Target, the ATP-cone domain of the transcriptional repressor NrdR from Bifidobacterium animalis subsp. lactis: LLVKKRSGNVEQFDRNKVIAGVRKACQGRPIHEDDLKRLGQQVEEDLRARGVAQVPSDEVGKAILRPLKDLDEVAYLRFASVYQNFEDLED

Starting minibinder, 86 residues: MSEEKKKIMKEFKDIFEKIFKKAAKKNGGIKIKNKKEVFKLHEELSKDFVKYAYKRYKGKLSDEEFLDLLLDFAVIEMDILEKYKN

This is the structural model for those sequences.
């Protein structure tokens, strides 16, 4: 599974990058490492189930939002404010 | 936290506070009564914040470095807004 970045670069999907970004959003929250691992698995399964070889990076971010909102609303708000606003930058 | 990171976080804080003060003037002042209002305000202000912060650091930070710093700042951003809750 490949991810096409905003820059146009293509890289391999890495579940650990998803988990690391979400972990930062969860700072100070009562979230266990097992929950983060499960979220990363859910996101990967969602993306791979689409039956495509490549996904845009904004679709990776969108796939994170629902599982994260279900896990912790504060972490979701932190992540959504950063990710959605960054991907929406148009100049 | 490195000295370089501390400097960037301070600048992010300055940018965010300017945006917050502008929003307060537009709405005739900001009164935050509960956490739901903190969350709504956070979501509203973050759009402009990310835009201005990106313009300041475009070409100086990689996108990955910038996103990493934004995630760290998001914790601080919520604390700033909680300060104004009654």
């Amino acid at each position: 599974l490949l991810v096409k970045k905003r820059s146009g670069n293509v890289e391999q999907f890495d579940r650990n990058k998803v988990i690391a970004g979400v972990r930062k959003a969860c700072q100070g929250r009562p979230i266990h490492e097992d929950d983060l691992k499960r979220l990363g698995q859910q996101v990967e399964e969602d993306l791979r189930a689409r039956g495509v070889a490549q996904v845009p990076s904004d679709e990776v971010g969108k796939a994170i939002l629902r599982p994260l909102k279900d896990l912790d609303e504060v972490a979701y708000l932190r992540f959504a404010s950063v990710y959605q606003n960054f991907e929406d930058l148009e100049d | 936290m490195s000295e370089e990171k501390k400097k960037i976080m301070k600048e992010f804080k300055d940018i965010f506070e300017k945006i917050f003060k502008k929003a307060a003037k537009k709405n005739g002042g900001i009164k935050i009564k509960n956490k739901k209002e903190v969350f709504k305000l956070h979501e509203e202000l973050s759009k402009d914040f990310v835009k201005y912060a990106y313009k300041r650091y475009k070409g100086k930070l990689s996108d990955e470095e910038f996103l990493d710093l934004l995630l760290d700042f998001a914790v601080i951003e919520m604390d700033i807004l909680e300060k104004y809750k009654n």

The site centers on the target's helical stretch from E73 to F86, along with L89 in the following loop and G21 and K24 from another helix. Binder helix 2 lies against target L77, N85, F86 and L89. Helix 3 covers target R78, F79, V82 and F86, and its D68 and D72 form salt bridges with target K24. All structures and binding effects here are computed, and none is measured.

E to M at position 43, when placed in the starting design, leaves predicted binding about where it was. Binder E43, on helix 2, has no stable partner, whereas methionine reaches target L77 and S81, and binder H42 gains a hydrogen bond to that serine. The added contacts bring no clear benefit, and the starting design remains the running best.

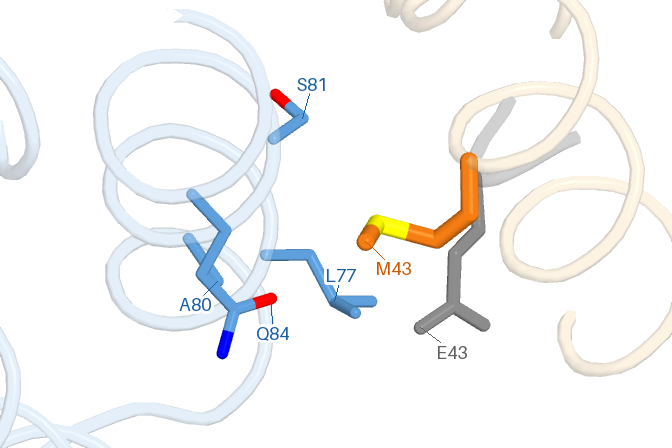
E to M at position 43 near target L77, A80 and S81, with the old side chain gray, the new one orange and target residues blue. The close-ups each come from a single predicted structure, whose polar contacts are dashed; the description keeps to bonds found in a majority of the models.

Put simply, Y to K at position 54 with L to M at position 71 is predicted to make this binder stick less tightly. Lysine hydrogen-bonds to the backbone of target L89 but gives up the tyrosine's contact with F86. Methionine trades target G21 for A25. Lost aromatic packing or a more flexible side chain at 71 could be responsible, and neither replacement is kept.

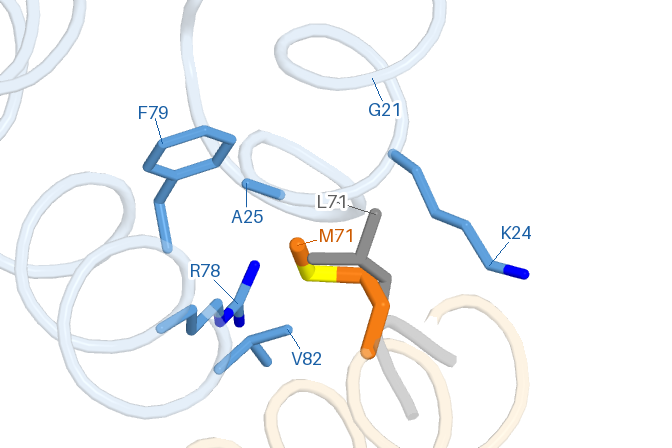
L to M at position 71, among target G21, K24, A25, F79 and V82.

The design with K to Y at position 47, V to L at position 50 and L to K at position 71 is predicted to perform far worse than the running best. It cannot be placed reliably on the target, so its contacts are unknown. Binder L71 normally nestles among target G21, K24, F79 and V82, where a positive charge would plausibly be costly, though the other replacements may contribute.

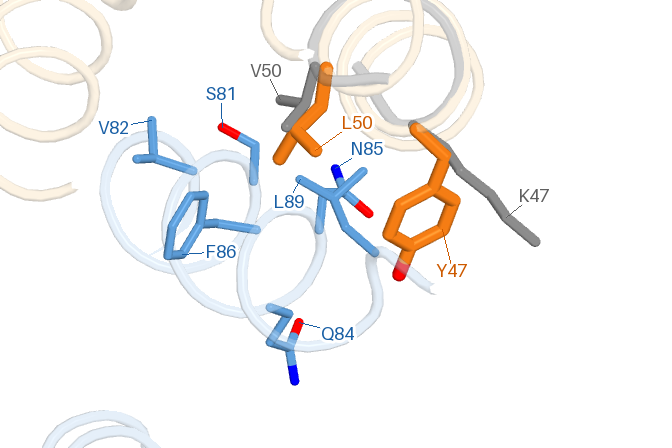
V to L at position 50 and K to Y at position 47, overlaid on the earlier pose near target N85, F86 and L89.

V to T at position 50, Y to I at position 54 and K to E at position 55, placed together in the running best, shift predicted binding unfavorably. Threonine hydrogen-bonds to target N85 but leaves L89, isoleucine loses target F86, and binder position 55 stays out of contact. The new polar bond may not repay the lost hydrophobic packing.

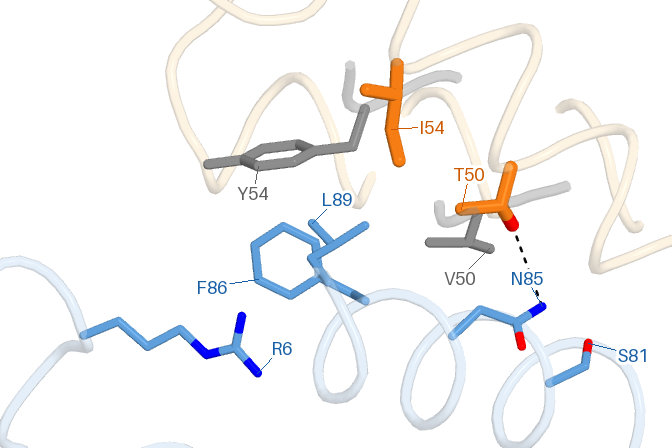
V to T at position 50 and Y to I at position 54, near target N85, F86 and L89.

V to I at position 50 is expected to make this binder stick much as before. The extra methyl group adds target V82 to the existing N85 and L89 contacts, and binder D63 gains a salt bridge with target R6. There seems to be room for isoleucine but little reward, so valine stays.

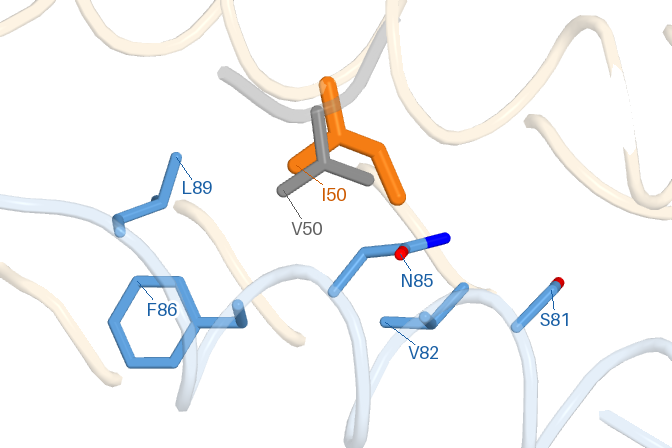
V to I at position 50, near target V82, N85 and L89.

Against the target, the design with F to Y at position 66 performs worse than the running best in the prediction. Both rings rest on target F86, so the contacts offer no clear cause. One possibility is that the added hydroxyl sits poorly in nonpolar surroundings.

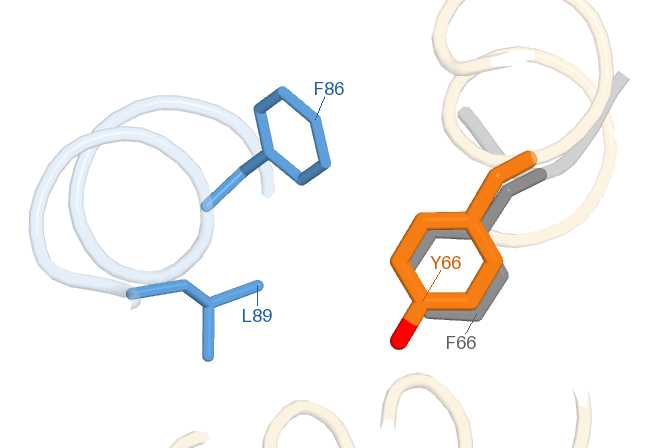
F to Y at position 66, beside target F86 and L89.

D to E at position 63 and E to D at position 64, when placed in the running best, shift predicted binding favorably. Binder E63 keeps target F86 and, being one carbon longer, also reaches K5 and hydrogen-bonds to the R6 backbone. Binder E64 only grazes target K17, whereas D64 forms salt bridges with K5 and K17, despite the nearby negative charge of target E11. The pair seems to suit this basic patch, and both replacements carry forward.

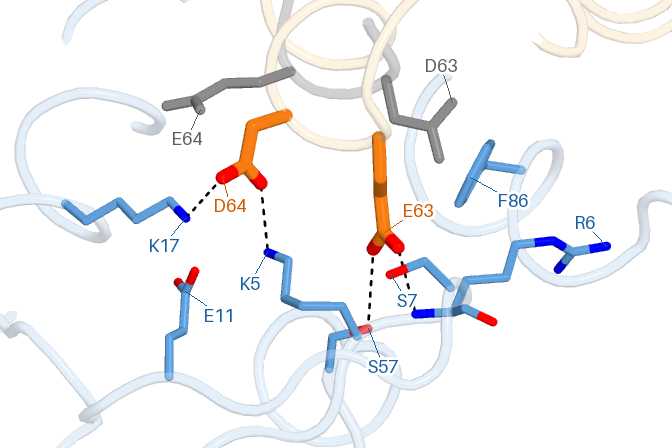
D to E at position 63 and E to D at position 64, near target K5, R6, E11, K17 and F86.

Put simply, A to Y at position 23 makes the modelled binder stick more tightly. This helix 1 position has no lasting contact with the target in either form, so the interface does not explain the gain. An effect on the binder's own fold is possible. Y23 joins the running best.

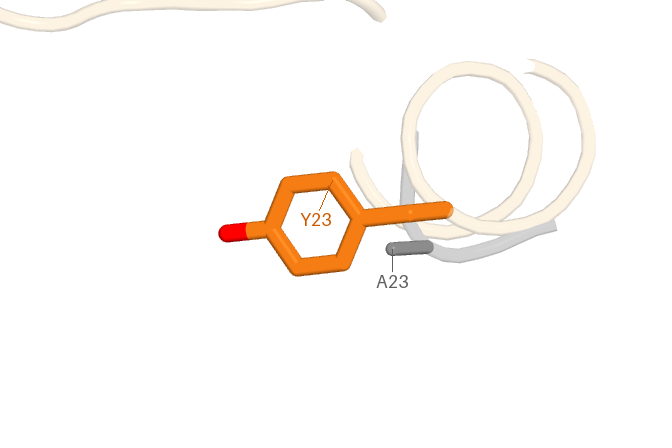
A to Y at position 23, with no target residue close enough to show.

Tried again in this new background, V to I at position 50 is predicted to perform on par with the running best. Isoleucine once more adds target V82, while binder K47 gains contact with target N85 and binder K58 loses target D91. Valine is retained.

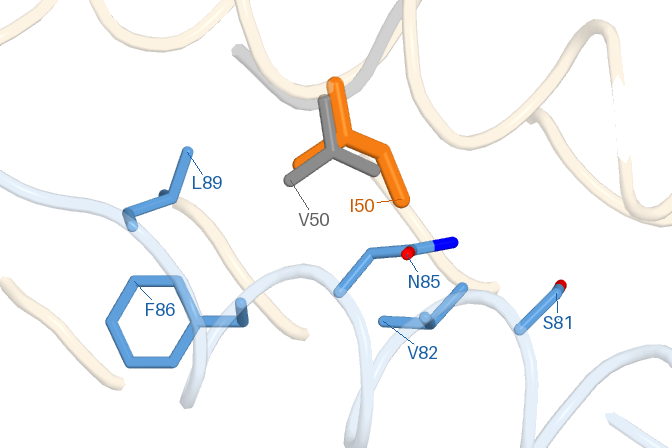
V to I at position 50 in the updated binder, near target V82, N85 and L89.

A to V at position 74, when placed in the running best, leaves computed binding essentially unchanged. This helix 3 residue keeps target R78 and adds V82, but binder M78 loses target R78 and binder K58 loses target D91. The gains and losses may cancel, and alanine stays.

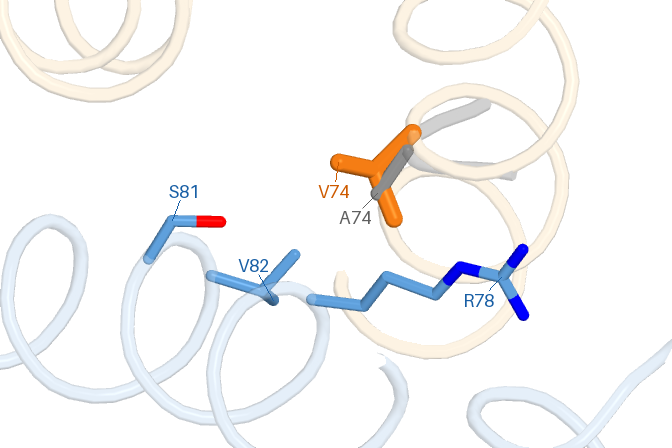
A to V at position 74, facing target R78, S81 and V82.

S to A at position 46 is predicted to make this binder stick about as tightly as before. Serine and alanine both only brush target S81 and N85, which suggests that the hydroxyl contributes little. The replacement is not kept.

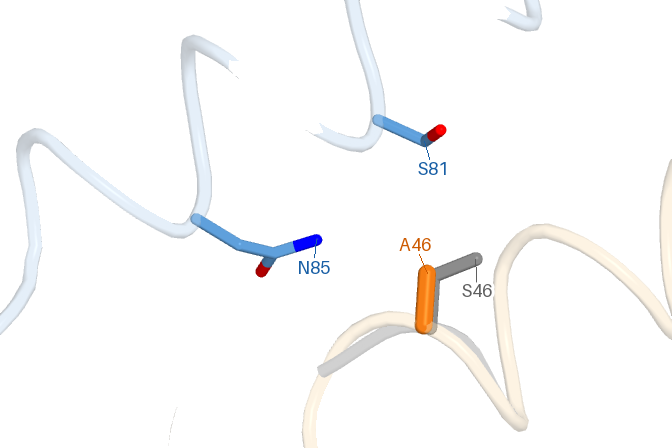
S to A at position 46, near target S81 and N85.

Against the target, a second design with E to M at position 43 is predicted to perform better than the running best. Glutamate only skims target L77, while methionine settles against A80 and S81, a small uncharged surface that plausibly prefers a nonpolar chain. Binder D64 loses some packing with target K17. The contacts do not establish why a replacement that is neutral in the starting design helps here. M43 carries forward.

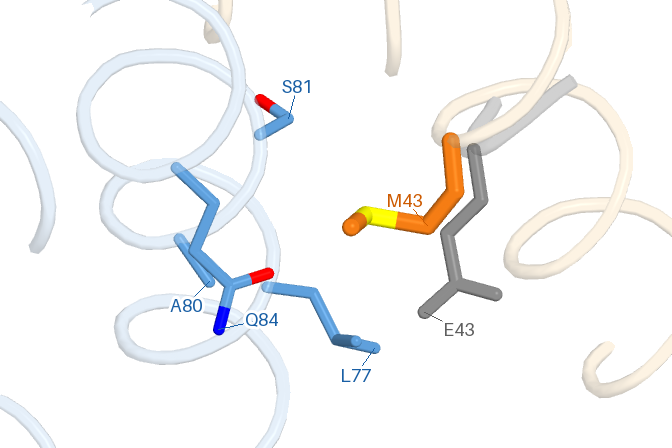
E to M at position 43, near target L77, A80, S81 and Q84.

M to E at position 43 and E to D at position 63, which restore the starting residues, shift predicted binding unfavorably. Binder position 43 loses target A80 and S81. The shorter D63 retains target F86 but loses K5 and the hydrogen bonds to S57 and the R6 backbone. Undoing the methionine could explain the decline alone, so the share due to position 63 is uncertain.

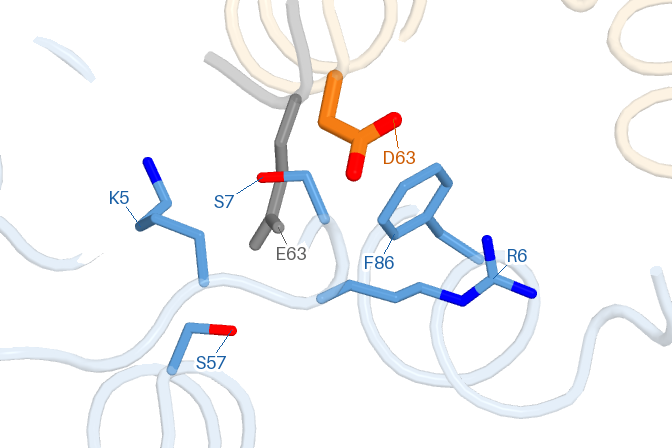
E to D at position 63, near target K5, R6, S57 and F86.

Together, V to L at position 50, E to D at position 63 and L to V at position 67 are predicted to make this binder stick far less tightly. Leucine adds target F86 and valine still touches it, while aspartate again loses target K5, R6 and S57. Those lost contacts, perhaps with a poorer fit around F86, may explain the large drop.

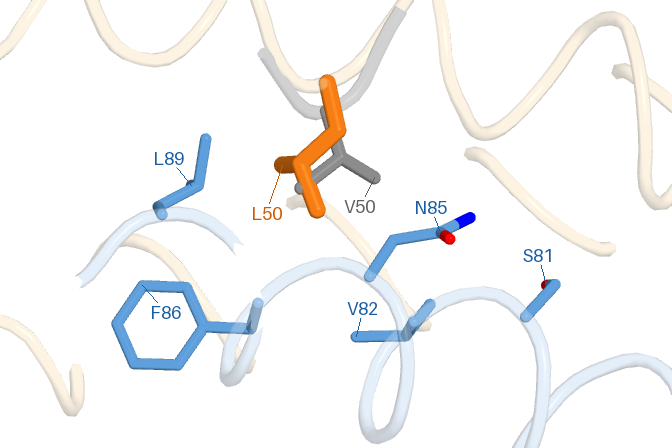
V to L at position 50, near target N85, F86 and L89.

The design with H to R at position 42 is computed to perform far worse than the running best. Histidine lies against target S81 and hydrogen-bonds to it. Arginine abandons both interactions and sits next to target R78, so repulsion between the positive charges is a likely cause.

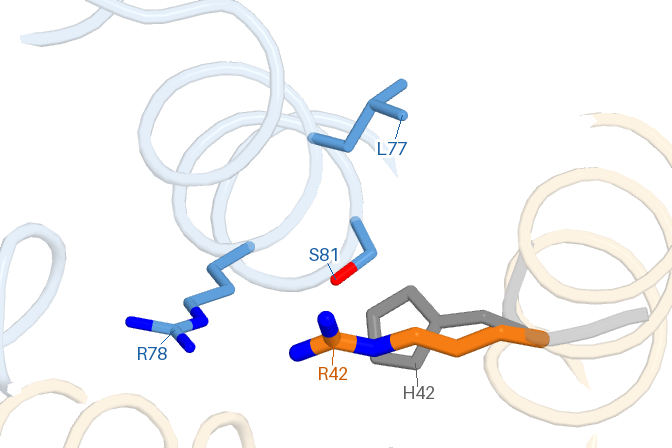
H to R at position 42, near target L77, R78 and S81.

E to M at position 17, H to F at position 42 and L to V at position 81, when placed in the running best, shift predicted binding favorably. Phenylalanine gives up the hydrogen bond but spreads across target L77, R78 and S81, and binder M43 also gains L77. This surface appears to suit a neutral ring. Binder positions 17 and 81 make no stable target contact, though indirect effects cannot be excluded. All three replacements carry forward.

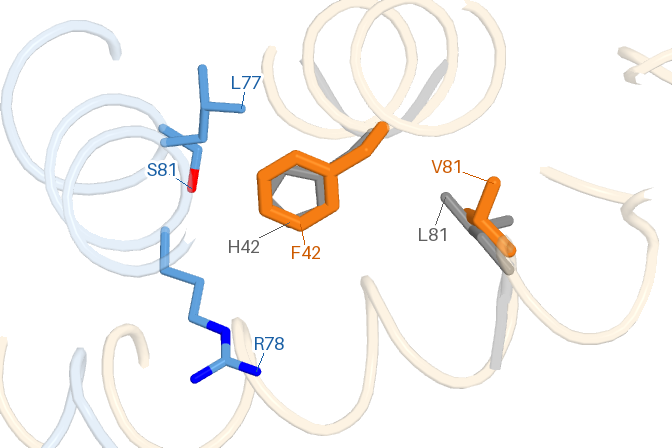
H to F at position 42 and L to V at position 81, with target L77, R78 and S81.

Put simply, K to R at position 47 with E to I at position 63 is expected to make this binder stick much less tightly. Arginine touches target N85 just as lysine does. Isoleucine meets target R6 and F86 but loses K5 and cannot make the backbone hydrogen bond, and binder D64 loses its salt bridge with target K17. Disruption of this polar network seems the likelier cause.

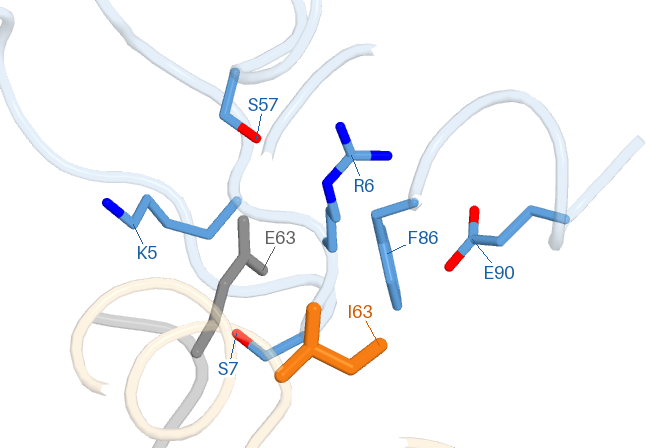
E to I at position 63, near target K5, R6 and F86.

Against the target, the design with D to Q at position 64, L to Y at position 67 and M to D at position 78 is predicted to perform far worse than the running best. Glutamine loses the salt bridges to target K5 and K17, and tyrosine trades target Y83 for V82. Aspartate exchanges packing on target V74 and R78 for a salt bridge with that arginine. Further salt bridges appear at target E73 and R6, but apparently cannot offset the losses.

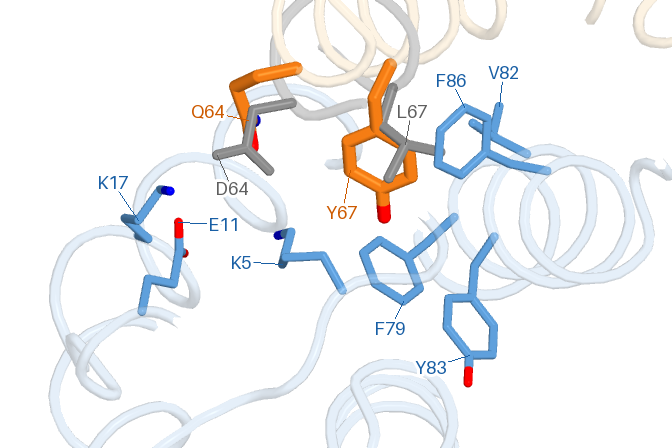
L to Y at position 67 and D to Q at position 64, near target K5, K17, V82, Y83 and F86.

A to L at position 74, when placed in the running best, gives a large unfavorable shift in predicted binding. Leucine touches target V82 instead of R78, binder F42 and M43 both lose target L77, and binder L71 loses target Y83. Since valine is tolerated in an earlier background, leucine may exceed the available space and prop the helices away from the target.

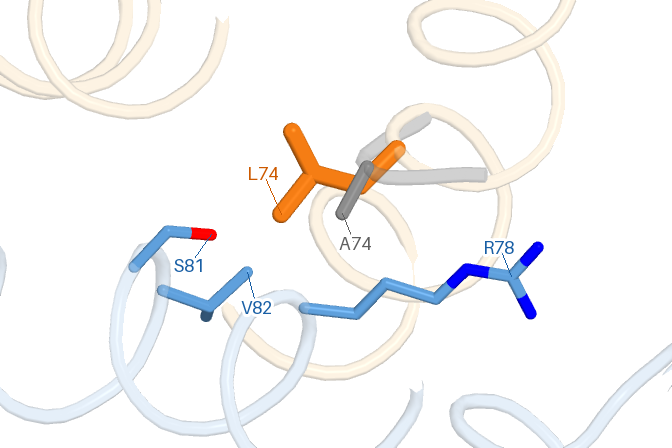
A to L at position 74, facing target R78, S81 and V82.

The overall best design carries M17, Y23, F42, M43, E63, D64 and V81, and is predicted to bind far better than the start, with a confidently modelled interface.

Final sequence: MSEEKKKIMKEFKDIFMKIFKKYAKKNGGIKIKNKKEVFKLFMELSKDFVKYAYKRYKGKLSEDEFLDLLLDFAVIEMDIVEKYKN

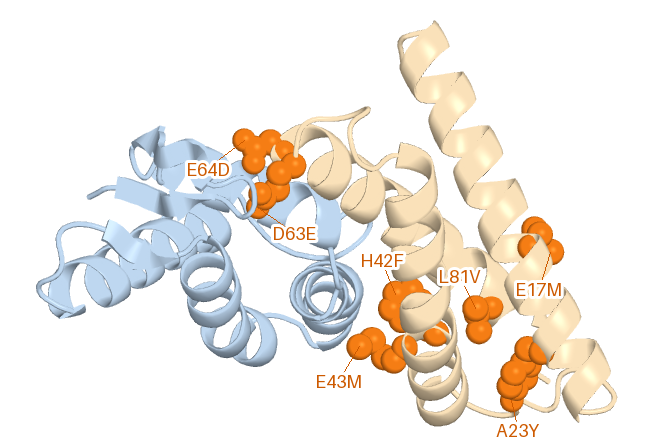
The final complex, with the target pale blue, the binder pale orange and side chains that differ from the start as orange spheres.

The predictions favor a hydrophobic face with acidic residues along its edge. On binder helix 2, this means aromatic or nonpolar F39, F42 and M43 around target L77, valine or isoleucine at 50 against target N85 and L89, and Y54 beside target F86. On helix 3, F66 and L67 also meet target F86, L70 and L71 cover target V82, and V75 and M78 lie along target R78. Binder E63 reaches the target R6 backbone, D64 pairs with target K5 and K17, and D72 pairs with target K24. Away from the interface, tyrosine at 23 is favored for reasons that remain unclear.

Single replacements argue against arginine at 42, tyrosine at 66 and a side chain as large as leucine at 74. Combined replacements suggest, less firmly, keeping the longer acid at 63 and the charge at 64, avoiding a charge at 71, and preserving hydrophobic packing even where a new hydrogen bond or salt bridge could take its place.